# Designing a minibinder against major sperm protein

A methionine on an exposed strand of Strongyloidea major sperm protein offers a flexible, greasy foothold, and both helices of a 64-residue minibinder gather around it. All structures and outcomes here are computed, and none has been measured experimentally.

Target sequence: MAEPSKPTQPTEEKSEKITPEKALSVDPDCAYFNVTGGKSDHMLVNLGEGRLAVKIRCSNNNLYRVSPSAMFIEAGQCQNLVVIRSAGPARSDKLILQFLQCDKDVEDCKEFFKQADKNGLKPETLRITLRMVGDKGYRVIPSREVTDDAIS

Starting binder: QLELPKDFKNFEEFQAFFKQYAPELKAEYKKQGLSDKEAEKKVQSIKAKNYVPYKEYMKALARQ

A model of the two together, with the target as the first chain:
């Protein structure tokens, strides 16, 4: 059987466990938008061995919505994250993805983060940078402090 | 019989591949007896498993 195209995915020749720096990965970790708005898709992957609770923080809820804004991701699974920008002034913004290990019996993700905060538990974080595409000739408003939960 | 892994130049290509072929993978698992939810979970697991070596390859390229 002649196959002109071959699967070219790198194949692991040696069985070796790789310990990731963080249990959660996001790709891409940067998004580009026009002042007219737009949509970006991001993949979140749980690289760890336990269940993760994830909550998203946003520097500008006037411009950005995310779906979902909180979620659980089982070990070895991935989840899509949609970021939507409204039309508005050119500016630099960011999302902070907070994540914590959680047990299978946790059912309310946002409440879990509330209880963790009350108990002084500091979640690990990842960042998605929200940038402008083709912003030549525009002044870019600096990113403000991330103080709010992202809105769906 | 399924041809799953493919060498990807960037993440956009990775995403486009799985968006295009996820329905086929899901349908094949359902033919094998998995429920809709089980098949979907299996497809997402395969995507995650292929992401790990792809990500390590891209990290190695970026160091060059």
């Amino acid at each position: 059987m002649a196959e002109p195209s071959k699967p070219t995915q790198p194949t692991e020749e040696k069985s070796e466990k790789i310990t990731p720096e963080k249990a959660l990965s996001v790709d891409p970790d940067c998004a580009y938008f026009n002042v007219t708005g737009g949509k970006s898709d991001h993949m979140l992957v749980n690289l760890g061995e336990g269940r993760l609770a994830v909550k998203i923080r946003c520097s500008n809820n006037n411009l950005y919505r995310v779906s979902p804004s909180a979620m659980f991701i089982e070990a070895g699974q991935c989840q899509n994250l949609v970021v939507i920008r409204s039309a508005g002034p050119a500016r630099s913004d960011k999302l902070i993805l907070q994540f914590l290990q959680c047990d299978k019996d946790v059912e309310d993700c946002k409440e879990f983060f509330k209880q963790a905060d009350k108990n002084g538990l500091k979640p690990e974080t990842l960042r998605i940078t929200l940038r402008m595409v083709g912003d030549k000739g525009y002044r870019v408003i600096p990113s403000r402090e991330v103080t709010d939960d992202a809105i769906s | 019989q399924l041809e799953l892994p493919k060498d990807f130049k960037n993440f956009e290509e990775f995403q486009a591949f799985f968006k295009q072929y996820a329905p086929e993978l899901k349908a094949e698992y359902k033919k094998q007896g998995l429920s809709d939810k089980e098949a979907e979970k299996k497809v997402q697991s395969i995507k995650a498993k292929n992401y790990v070596p792809y990500k390590e390859y891209m990290k190695a390229l970026a160091r060059q």

That methionine, target M43, meets binder F11 and F14 from helix 1, and K47 and Y51 from helix 2. Binder Y51 also hydrogen-bonds to target S25 and D27. Each variant is built on and compared with the template, the best design so far.

## P5→D and D7→N

Binder P5 and D7 are loop residues without steady target contacts. The variant ranks worse and has no reliable placement on the target. Losing proline may loosen the loop, but the mutations are not tested separately.

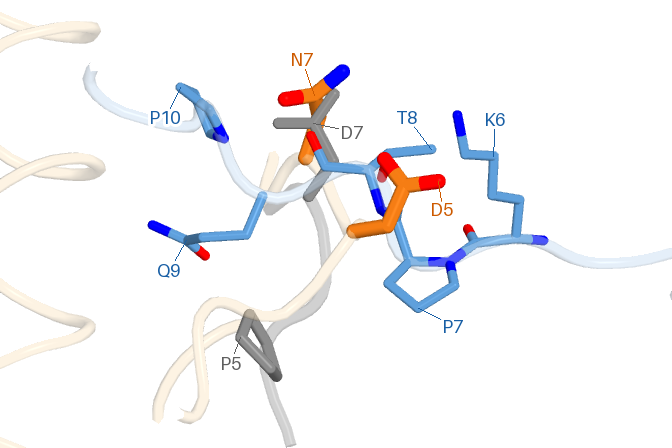
P5→D and D7→N overlaid on the template pose, with old side chains gray, new ones orange and target K6 through P10 blue. Throughout, dashed lines are the polar contacts of just the one model drawn; the text follows the consensus of the predictions, so the two can differ.

## F11→L and K47→F

Binder F11 rests against target D27, P28 and M43, while K47 lies along M43 and C78. Predicted affinity is lower, and the binding mode becomes uncertain. Either removing the first ring or adding the second could spoil the fit.

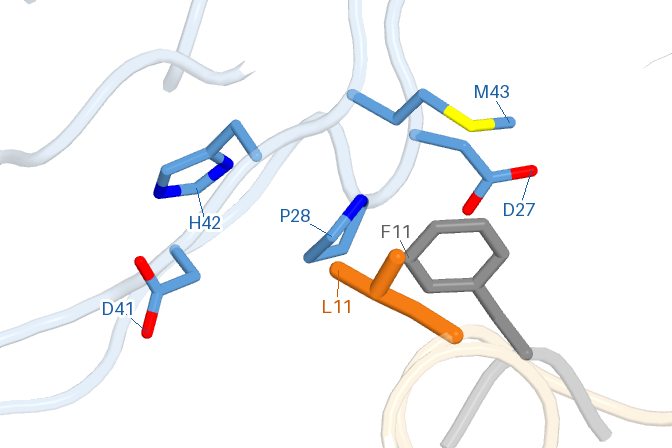
F11→L overlaid on the template pose near target D27, P28 and M43.

## F11→W

This mutation enlarges the binder ring that meets target D27, P28 and M43. It is predicted to destabilize the complex. No dependable pose emerges, perhaps because the indole is too broad for this spot.

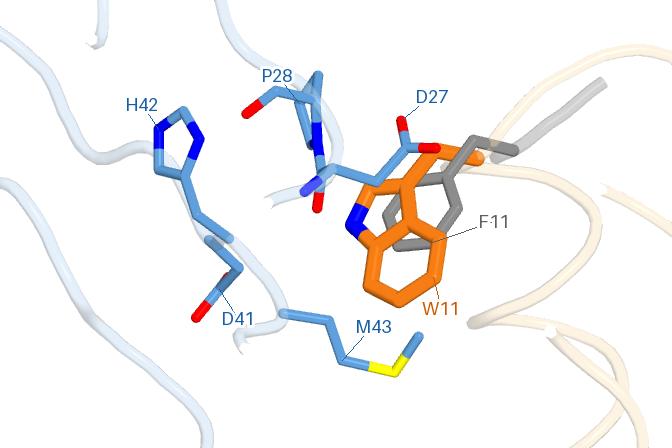
F11→W superimposed on the template beside target D27, P28 and M43.

## D7→M

Binder D7, which has no lasting partner on the target, trades its charge for a hydrophobic chain. A weaker binder is expected. Its placement is unresolved, and the contacts do not explain why.

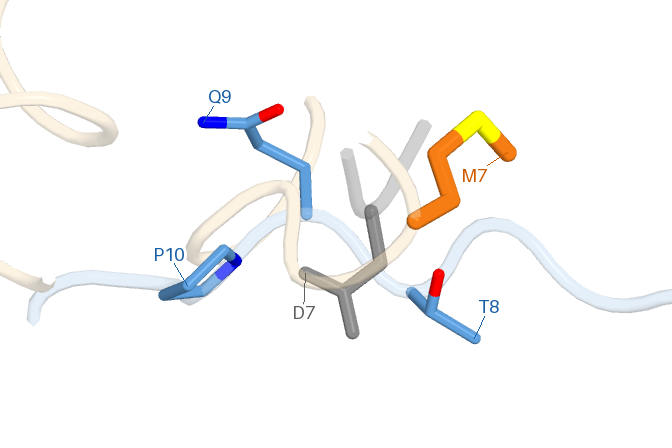
D7→M overlaid on the template pose near target T8, Q9 and P10.

## D7→N and F14→A

The loop mutation at binder D7 accompanies removal of the F14 ring, which leans on target M43. The pair ranks worse, with no clear docking arrangement. Uncovering the methionine is a plausible cost, though D7→N may contribute.

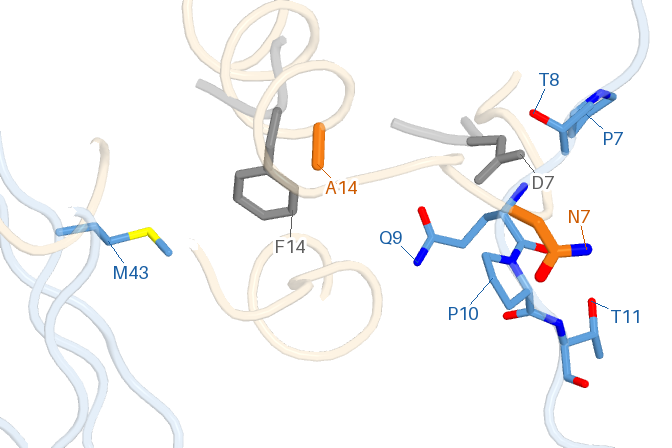
D7→N and F14→A superimposed on the template, with target P7 through T11 and M43.

## Q44→R

Binder Q44, on helix 2, sits against target C78. With arginine, predicted affinity is lower. The new contacts are uncertain, but a longer, charged side chain may be hard to accommodate beside this strand.

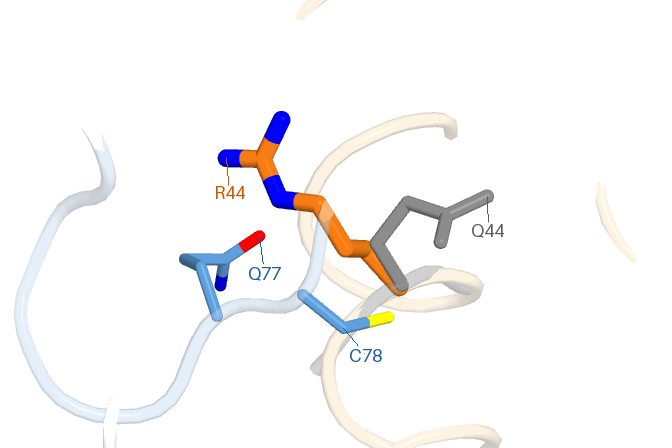
Q44→R overlaid on the template pose beside target Q77 and C78.

## A48→M

The methyl group of binder A48, on helix 2, touches target Q77. Methionine is predicted to destabilize the complex and leaves the pose in doubt. Its long chain may hold the helix away from the target.

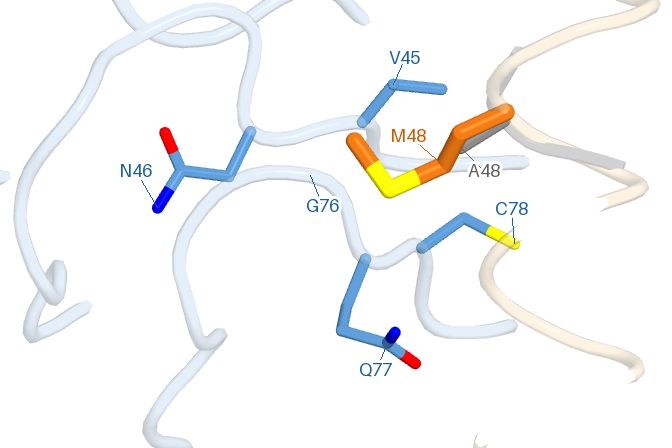
A48→M superimposed on the template near target V45, G76, Q77 and C78.

## F8→A

Binder F8 is a loop aromatic with no consistent target contact. The variant ranks worse and cannot be placed with confidence. The ring might support the binder's own fold, since interface contacts offer no explanation.

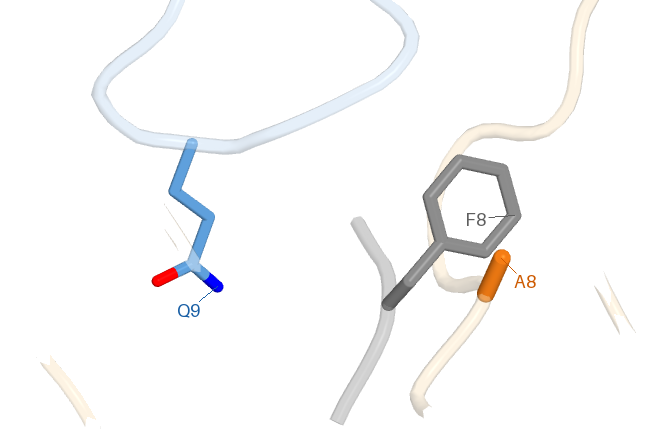
F8→A shown with target Q9.

## S45→R

Binder S45, on helix 2, only grazes target G76 and Q77. The arginine variant is expected to be a weaker binder. Without a trustworthy pose, crowding at this edge is only a possible cause. The starting design remains the template.

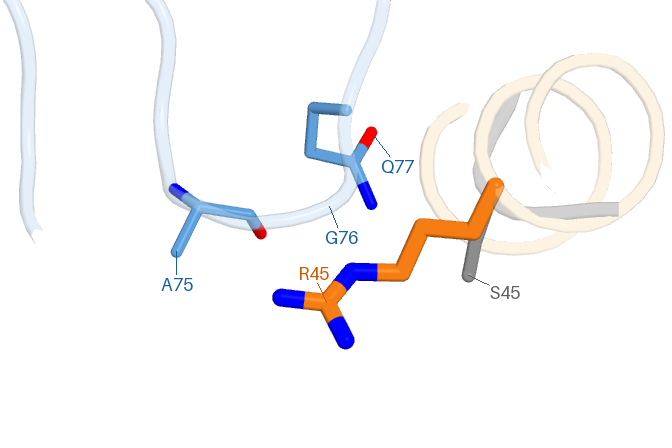
S45→R overlaid on the template pose near target A75, G76 and Q77.

## A48→V

Binder A48, resting on target Q77, gains a short, branched side chain. Predicted affinity is far higher, and this variant becomes the template.

V48 reaches target V45, G76 and C78 as well as Q77. Binder Q44 gains a hydrogen bond to the C78 backbone, while K47 loses touch with C78. Valine probably fills a shallow hollow that alanine leaves partly empty and methionine overfills.

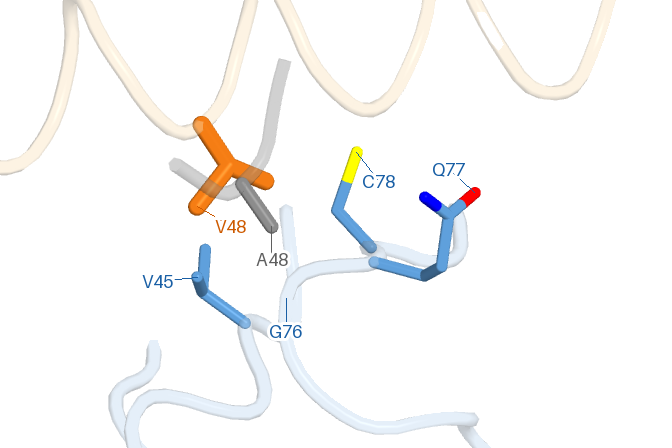
A48→V beside target V45, G76, Q77 and C78.

## N10→H and F11→Y

Binder N10 lies in a loop without a steady target partner, and F11 covers target D27, P28 and M43. This variant ranks far worse, with no well-defined pose. Burying tyrosine's hydroxyl may be costly, although the histidine could share the blame.

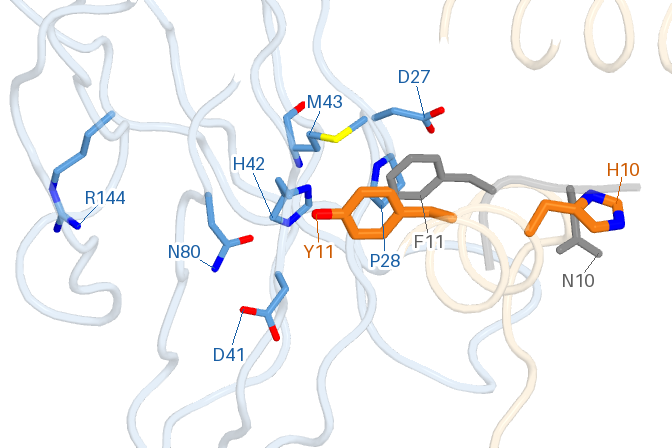
N10→H and F11→Y with target residues including D27, P28 and M43.

## Q44→N

Binder Q44 now touches target C78 and hydrogen-bonds to its backbone. Shortening it by a methylene is predicted to stabilize the complex, so the mutation joins the template.

N44 stays against C78 without that hydrogen bond, while binder S45 gains one to target Q77. A shorter side chain may let the helix settle closer, which would also fit the result with arginine.

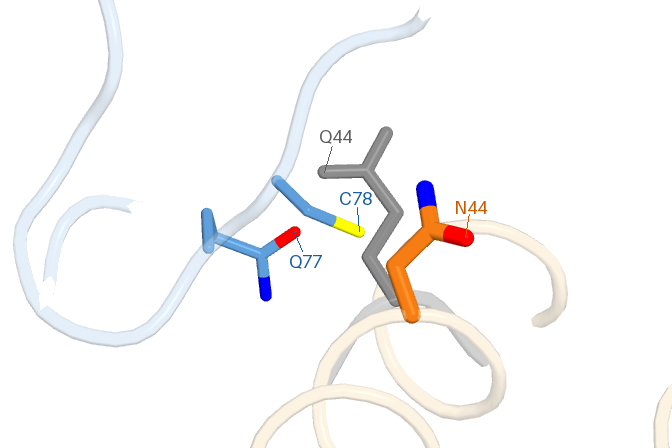
Q44→N beside target Q77 and C78.

## E24→R and V48→A

Binder E24, on helix 1, has no regular target contact, whereas V48 nestles among target V45, G76, Q77 and C78. Predicted affinity is far lower, and the template stands.

R24 likewise finds no steady partner, and A48 reaches only Q77. The binder shifts: its K47 regains target C78, but the S45 hydrogen bond to Q77 and the K55 salt bridge to target D27 disappear. Losing valine is the likely cause, given its earlier effect alone.

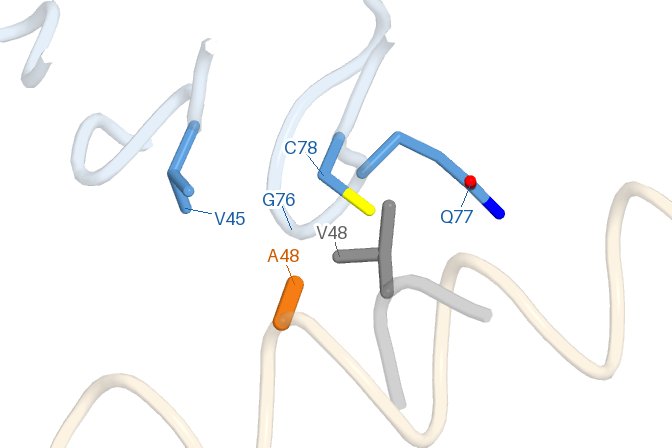
V48→A beside target V45, G76, Q77 and C78.

## K47→Q and Y57→R

On helix 2, binder K47 lies against target M43, and Y57 makes no persistent target contact. The variant is expected to be a stronger binder, and both mutations are carried forward.

Q47 still meets M43, and R57 remains off the interface. A neutral amide may suit the methionine's surroundings better than a charge, but the contacts neither explain the gain nor assign it to one mutation.

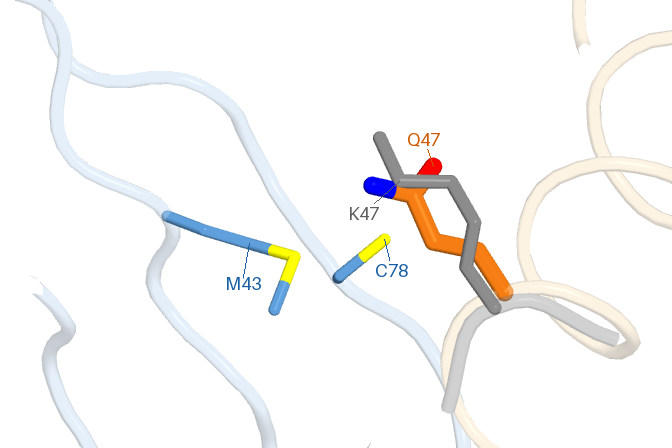
K47→Q beside target M43 and C78.

## F11→K

A flexible, charged chain replaces the binder ring over target D27, P28 and M43. The mutation is predicted to destabilize the complex severely, and no convincing pose remains. Lysine could in principle pair with D27, but that apparently cannot replace a flat, nonpolar face against proline and methionine.

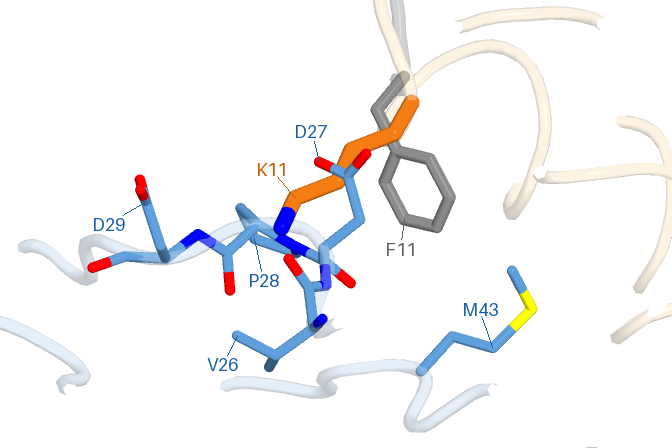
F11→K overlaid on the template pose near target D27, P28 and M43.

## V48→L

Binder V48, seated among target V45, G76, Q77 and C78, grows by one carbon. The variant ranks far worse, and its placement is unreliable. Leucine branches farther from the backbone and, like methionine, probably overfills the hollow.

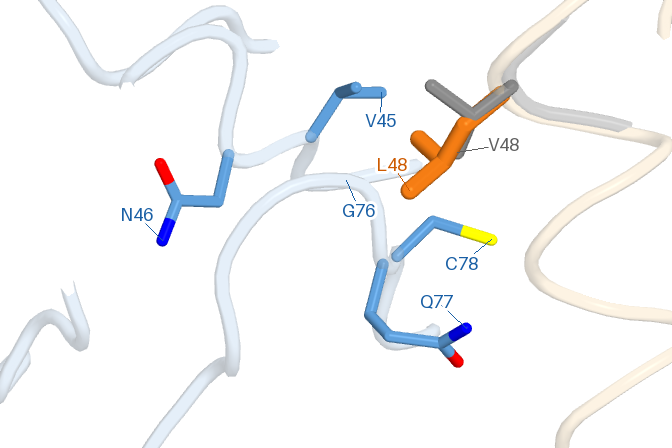
V48→L superimposed on the template near target V45, G76, Q77 and C78.

## The resulting design

The best design carries Q44→N, K47→Q, A48→V and Y57→R, and it ranks far better than the start.

Final binder: QLELPKDFKNFEEFQAFFKQYAPELKAEYKKQGLSDKEAEKKVNSIQVKNYVPYKERMKALARQ

Its interface is confidently predicted and includes hydrogen bonds from binder Q15 to the target D41 backbone, and from the binder K41 backbone to target Q77. The earlier polar contacts of binder S45 and K55 are not evident in this model.

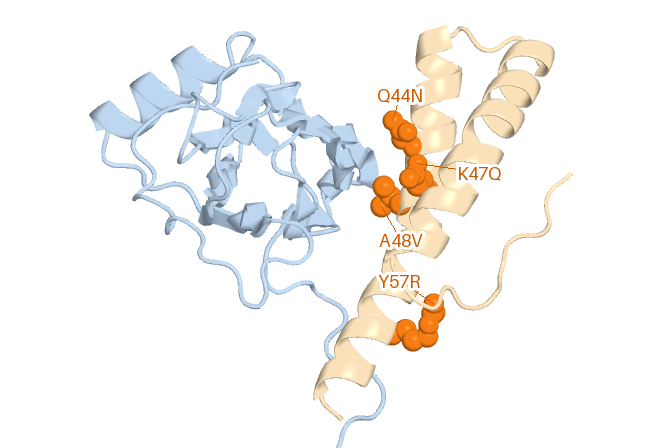
The final complex, with the target pale blue, the binder pale orange and side chains that differ from the start as orange spheres.

## What this target wants

The predictions favor closely sized hydrophobic side chains at two binder positions. Against target V45 and G76 through C78, position 48 prefers valine over smaller alanine or longer leucine and methionine. Over target D27, P28 and M43, position 11 prefers phenylalanine: tryptophan and lysine rank worse alone, as do leucine and tyrosine alongside other mutations.

Around these, the models favor a short amide at binder position 44, beside target C78, and glutamine at 47, tested only together with R57. Binder F14 and Y51 help cover target M43, and Y51 hydrogen-bonds to S25 and D27, so both look worth keeping, although Y51 is never mutated.

The predictions argue against arginine at binder positions 44 and 45. They also discourage casual changes to the loop before helix 1, where even residues without steady target contacts influence predicted affinity.